# A helical minibinder against a Fic family protein

The starting design is a 90-residue minibinder that rests its second and third helices against a Fic family protein from Pasteurellaceae.

Target sequence: MNPPPYLIAEEMQLLIEKYQQKLTALHPIEAISWLHLAFESIHPFIDGNGLTGRLLINFELLKQGYLPIDIKFTNRAQYYQCFDDFHKNQQDISSLVELISQYELAELERYLAILKQRT

Starting design: MDYKEIAQAIVDAYDNIDSEESKLEALQLSRDLMVDAGEEVVENMDEPDFDKDYGMKVLELLFEFYIFLEEGDDEELKDTIDELKDVVNQ

Co-folded model of the target and the binder:
Amino acid sequence: MNPPPYLIAEEMQLLIEKYQQKLTALHPIEAISWLHLAFESIHPFIDGNGLTGRLLINFELLKQGYLPIDIKFTNRAQYYQCFDDFHKNQQDISSLVELISQYELAELERYLAILKQRT
Amino acid sequence: MDYKEIAQAIVDAYDNIDSEESKLEALQLSRDLMVDAGEEVVENMDEPDFDKDYGMKVLELLFEFYIFLEEGDDEELKDTIDELKDVVNQ
Repeated sequence: MNPPPYLIAEEMQLLIEKYQQKLTALHPIEAISWLHLAFESIHPFIDGNGLTGRLLINFELLKQGYLPIDIKFTNRAQYYQCFDDFHKNQQDISSLVELISQYELAELERYLAILKQRT
Repeated sequence: MDYKEIAQAIVDAYDNIDSEESKLEALQLSRDLMVDAGEEVVENMDEPDFDKDYGMKVLELLFEFYIFLEEGDDEELKDTIDELKDVVNQ
């Protein structure tokens, strides 16, 4: 039985408000990690099993000046472990924070290597 | 914002890739357009005439283009370009 649409909207509004608070208190990657894990836990749409959540995380990463990432590419087991850690360990976000940080560092290092070749 | 123009810009950038420099330019274009398209969806998602599902589809195609181009996944990239061409011709 699916919850009514307006009940989902209330949970989304609370999620967004809490995300805004976390952005003021935490590093952006930490706040975005929490947002992704919490958003997917609500399941606010039946729309392709997480497509919206993955697009949302990348949209927020771009707004904060980071590069887009493909979480499911080569680290799918590690990605799903992040949800287990979140649900089993009192909303522990650390494994997703590490995963996103590794991707972002790898992307930056790749671009820096290309730029050094051009100089 | 016109989704046909966004899709055409990506198709043109893809067709013009002939170096690492032009590949980086296409990746940057895709990042810029994802921000623009994402802002359009967010700003208009509650408007009754706005096709949210189509806006999300375009966002997905931009993201796929970025990832597949960056990773060198040529088969998936061709499929994404074919879908973007459908957006152009819609």

Binder helix 2 runs from the target's Y111 and I114, past L62 and P68, to F59. Helix 3 lies alongside, reaching from the target's L51 and L55 to its loop at P68, I69 and D70. All structures and binding changes here are computed predictions, not laboratory observations. Each new design is made from, and compared with, the best so far, called the working design.

## The central loop and its flanking helices

What happens with L to A at position 24, in helix 2, and F to I at position 63, in helix 3?

The design is a poorer predicted binder. Binder L24 originally touches target Y111 and I114, while binder F63 lies against target L55, N58, I69 and D70. The mutant has no reliable placement. Both side chains shrink, so lost hydrophobic packing is plausible, but neither mutation can be singled out.

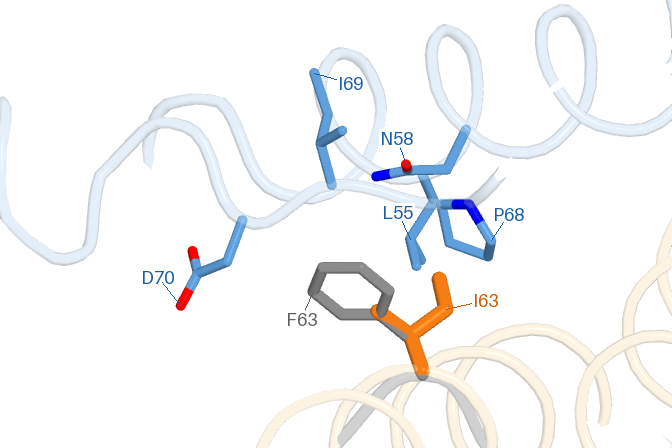
F to I at position 63, overlaid on the earlier pose near target L55, N58, I69 and D70, with the old side chain gray, the new one orange and target residues blue. Each close-up shows one of several predicted models, with close polar atoms joined by dashes; the discussion ignores those that don't recur across predictions.

How does M to L at position 34, in helix 2, fare with E to Y at position 70, in helix 3?

Predicted binding is weaker. Binder M34 starts against target L62 and P68, and binder E70 near the similarly charged target E107. The mutant cannot be placed with confidence, leaving open whether branched leucine, bulky tyrosine or both fit badly.

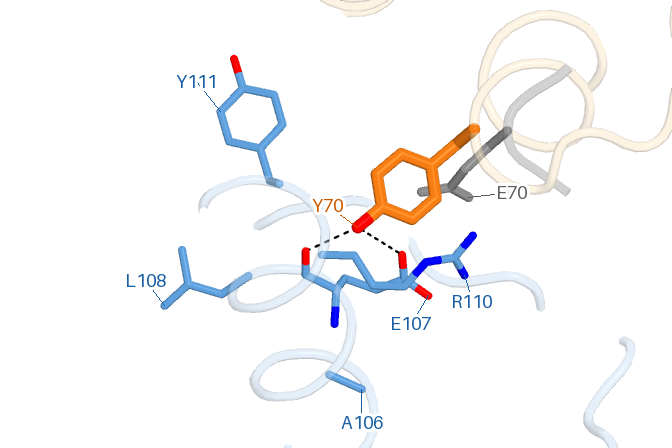
E to Y at position 70, beside target E107, R110 and Y111.

What about E to V at position 70 alone?

This is a far better predicted binder and becomes the working design. Valine removes the negative charge beside target E107 and rests against target R110, while binder E20 gains contact with target R118. Relief of repulsion probably helps, and a compact nonpolar group can suit the hydrocarbon stem of arginine.

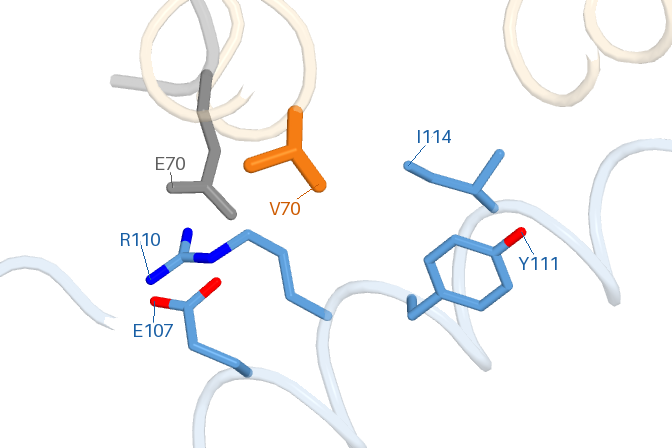
E to V at position 70, with target E107, R110, Y111 and I114.

What follows from Y to V at position 66, a turn away in helix 3?

The design is predicted to bind far worse. Binder Y66 lies against target P68, and with valine no dependable arrangement emerges. Aromatic rings stack well on proline, and valine is probably too short to replace that surface.

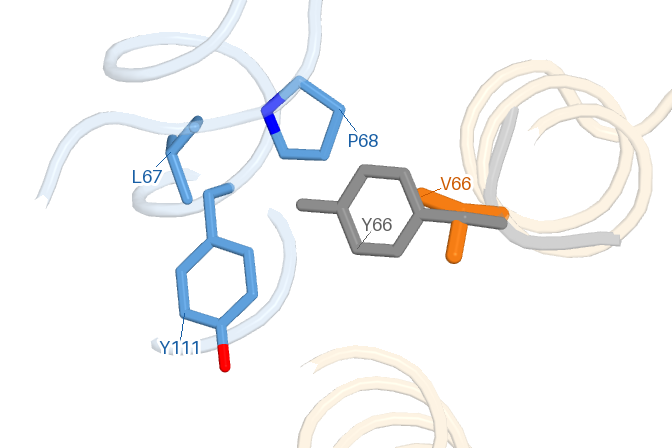
Y to V at position 66, overlaid on the earlier pose beside target L67, P68 and Y111.

How does L to R at position 59, in helix 3, compare?

It scores far below the working design. Binder L59 only grazes target L55, yet the arginine mutant has no convincing placement. A long, charged side chain is likely costly against this nonpolar surface.

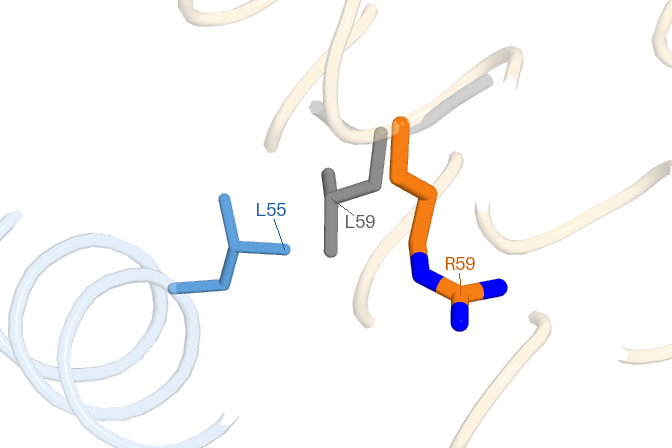
L to R at position 59, overlaid on the earlier pose next to target L55.

## The target's C-terminal end

What does E to V at position 20, in helix 2, do?

Predicted binding is stronger, and the mutation is kept. Binder E20 touches target Q117 and R118. Valine retains both and adds target I114, which binder V70 now also reaches. The gain plausibly comes from a small hydrophobic cluster around that isoleucine.

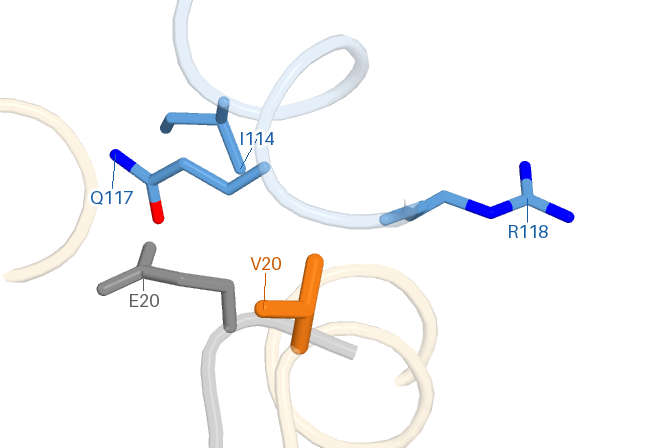
E to V at position 20, with target I114, Q117 and R118.

And V to D at position 20?

The design is predicted to bind worse, so valine stays. Aspartate only brushes target Q117 and R118, and neither it nor binder V70 reaches target I114. A new salt bridge between binder E71 and target R110 does not compensate. Position 20 appears to benefit more from nonpolar packing than from negative charge, despite the nearby arginine.

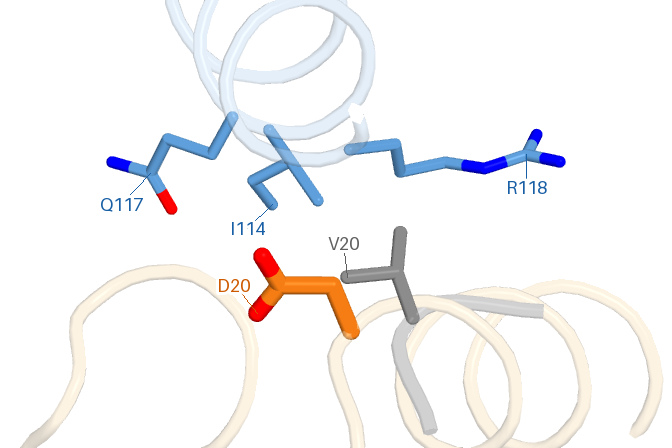
V to D at position 20, with target I114, Q117 and R118.

## The middle of the interface and its charged edge

What is the effect of R to L at position 31 with V to F at position 35, both in helix 2?

By the model, this design is far less likely to bind. Binder R31 spans target L62, L67, P68 and Y111, and binder V35 touches L62 too. The mutant finds no reliable pose. Leucine may lack the reach, or phenylalanine may crowd the site.

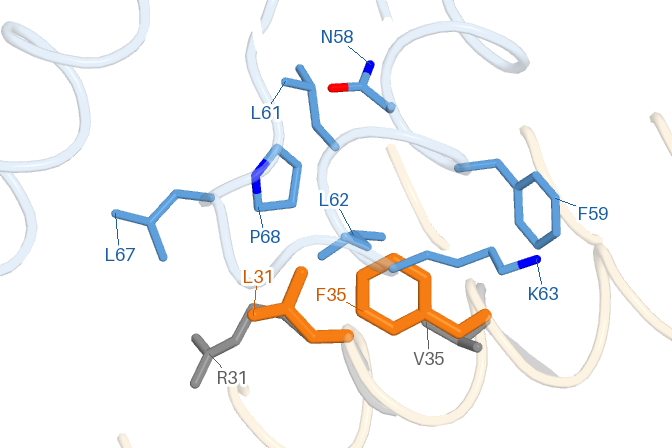
R to L at position 31 and V to F at position 35, overlaid on the earlier pose near target L62, K63, L67 and P68.

How do E to T at position 60 and E to K at position 71, both in helix 3, turn out?

Predicted binding is far weaker. Binder E60 rests on target L51, whereas threonine only skims L51 and L55. Binder E71 pairs with target K72 but sits near the acidic target D70 and E107. Lysine reverses this, pairing with D70 while facing the positive K72. Trading one repulsion for another may bring little, and lost packing may hurt, but their shares are unresolved.

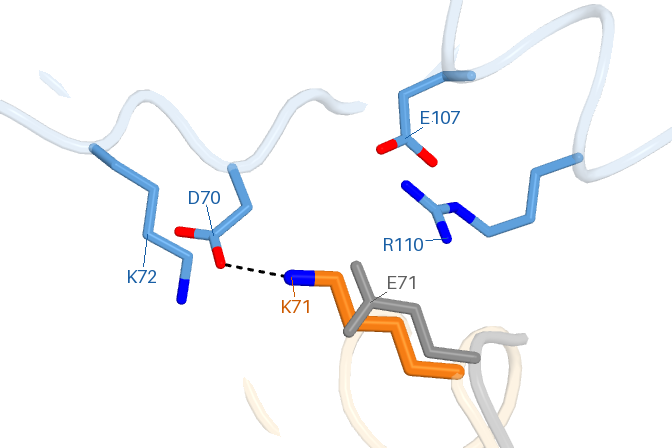
E to K at position 71, among target D70, K72, E107 and R110.

What comes of E to T at position 39, in helix 2, with V to D at position 70?

The pair scores below the working design. Threonine keeps glutamate's contact with target F59. Aspartate forms a salt bridge with target R110, but gives up valine's packing and returns negative charge beside target E107. Helix 2 also loses contacts with target P68, Y111 and R118. Position 70 is the likelier cause, given the earlier result of replacing glutamate there.

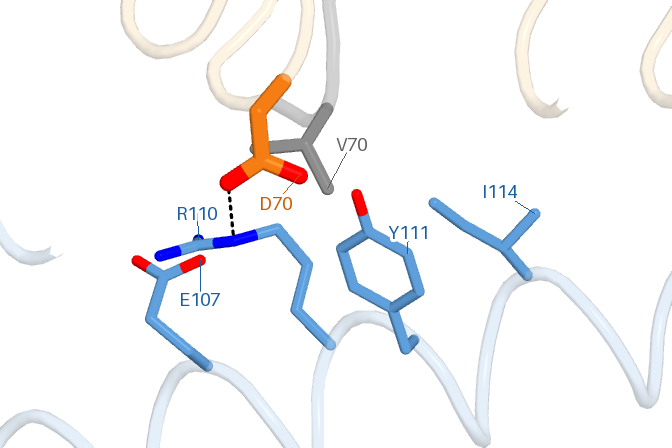
V to D at position 70, with target E107, R110, Y111 and I114.

What about A to V at position 37, in helix 2, with L to F at position 59?

The result is a better predicted binder, and both mutations carry forward. Position 37 has no lasting target contact before or after. Where leucine hardly reached the target, binder F59 meets target L55, N58 and F59. Target L55 also gains binder V41 as a partner and loses binder F63, while binder E71 moves out of contact with target D70 and K72. The new ring probably fills spare space, though an indirect effect of V37 remains possible.

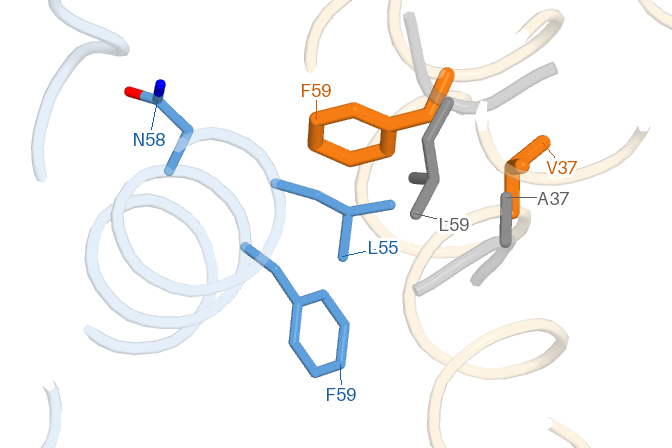
L to F at position 59 and A to V at position 37, with target L55, N58 and F59.

How does V to F at position 35 fare alongside Y to F at position 66?

This design is predicted to bind worse. Position 35 exchanges target L62 for target F59 and K63. Binder F66 keeps target P68 and adds L67 and Y111, but binder R31 loses target L62, P68 and Y111. The larger residue at 35 may displace R31, and both designs containing it do poorly. The missing tyrosine hydroxyl could also matter.

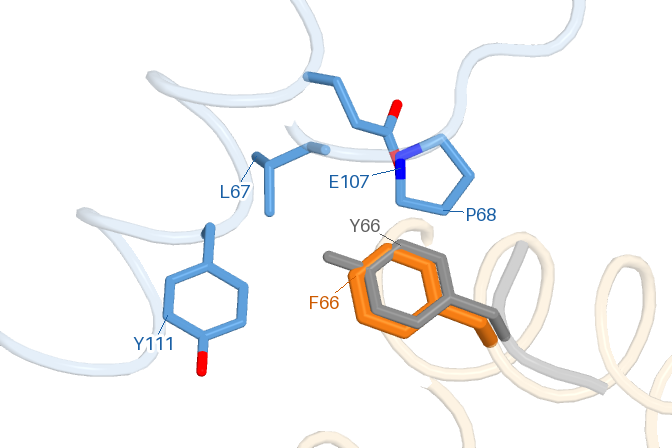
Y to F at position 66, with target L67, P68, E107 and Y111.

What happens with L to I at position 24 and R to K at position 31?

Predicted binding is about the same, and the working design stands. Isoleucine retains target Y111, I114 and L115 but drops R118. Lysine keeps only target L62, while binder E71 regains its salt bridge with target K72. Arginine's wider contacts appear dispensable in this combination.

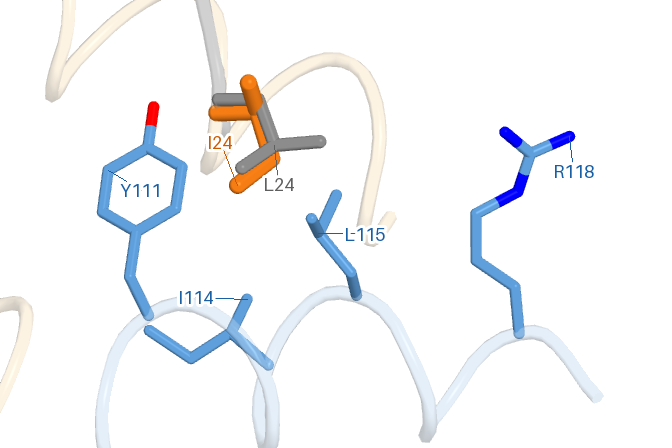
L to I at position 24, with target Y111, I114, L115 and R118.

And R to M at position 31 with F to H at position 63?

The design scores roughly level with the working design, and neither mutation is kept. Methionine preserves contact with target L62, L67 and P68, though not Y111, suggesting that length matters more than charge here. Histidine replaces phenylalanine's packing with a hydrogen bond to the backbone of target I69, which may offset the loss.

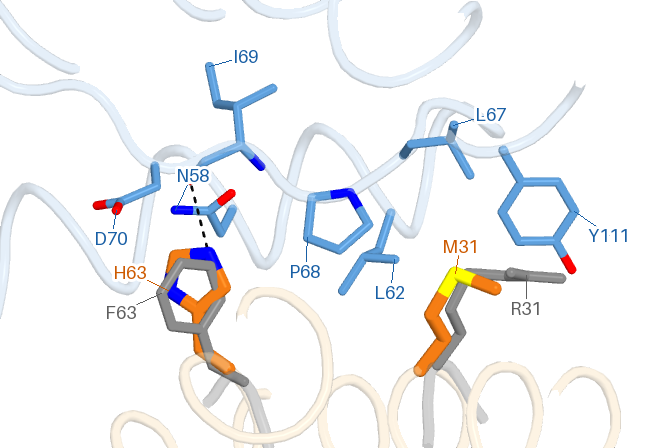
R to M at position 31 and F to H at position 63, with target N58, L62, P68, I69 and Y111.

What does Y to M at position 66 do?

It makes a far poorer predicted binder. Methionine still touches target P68, but binder R31 loses target P68 and Y111. Those losses alone explain little, since the K31 design tolerates them. Together with the valine result, this suggests that position 66 needs a broad, rigid ring.

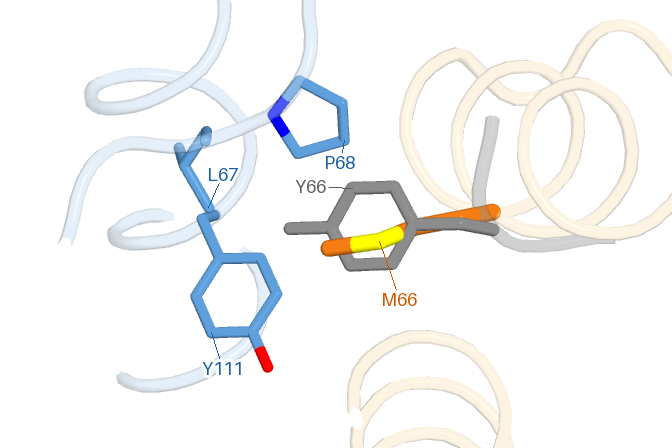
Y to M at position 66, with target L67, P68 and Y111.

## The two ends of the interface

How do D to F at position 46, in the loop before helix 3, and E to Q at position 60 compare?

The design is predicted to bind better and becomes the working design. Binder D46 has no persistent partner, whereas F46 reaches target M12 and F45. Binder M45 and K52 also settle against target F45. Glutamine gives up a salt bridge with target R54 and most of the contact with target L51. The new hydrophobic patch probably supplies the gain, although the mutations are not tested separately.

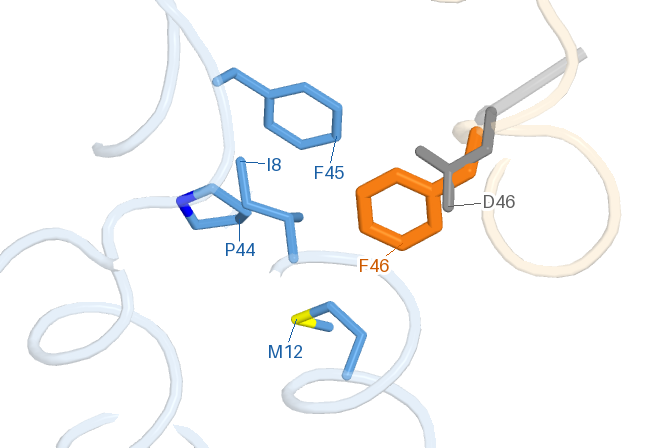
D to F at position 46, with target I8, M12, P44 and F45.

What follows from L to W at position 24 with I to S at position 67, in helix 3?

By the model, binding is less likely, and both mutations are dropped. Tryptophan keeps target Y111 and L115, but it and binder V20 lose target I114. Serine loses isoleucine's contact with target D70. Binder Y66 gains target Y111, and binder E71 pairs with target R110, without making up the difference. Excess bulk at 24, too little at 67, or both may be responsible.

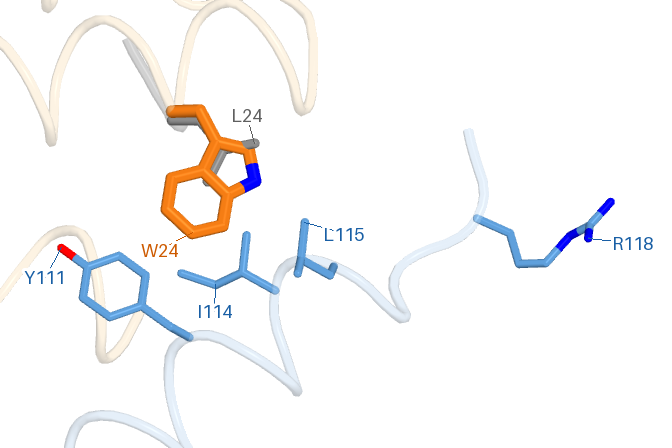
L to W at position 24, with target Y111, I114, L115 and R118.

## The whole interface

The best design carries V20, V37, F46, F59, Q60 and V70. It is a far better predicted binder than the start, and its interface is modelled with confidence.

Final design: MDYKEIAQAIVDAYDNIDSVESKLEALQLSRDLMVDVGEEVVENMFEPDFDKDYGMKVFQLLFEFYIFLVEGDDEELKDTIDELKDVVNQ

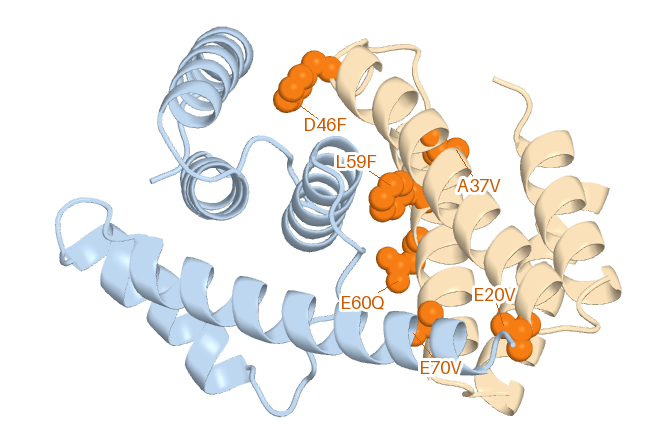
The final complex, with the target pale blue, the binder pale orange and side chains that differ from the start as orange spheres.

The predictions favor a largely nonpolar binding face with carefully sized side chains. Single mutations give the clearest guidance: valine at binder position 70 beside target E107 and R110, valine at 20 against target I114, and tyrosine at 66 on target P68. Paired mutations suggest phenylalanine at 59 for the surface around target L55, and at 46 for target M12 and F45. More tentatively, they support a medium aliphatic residue at binder position 24, a long flexible one at 31 and a ring at 63.

The predictions disfavor acidic residues at binder positions 20 and 70, arginine at 59, and loss of the ring at 66. Bulky aromatics at 24, 35 or 70 and lysine at 71 also deserve caution, though each is tested only alongside another mutation.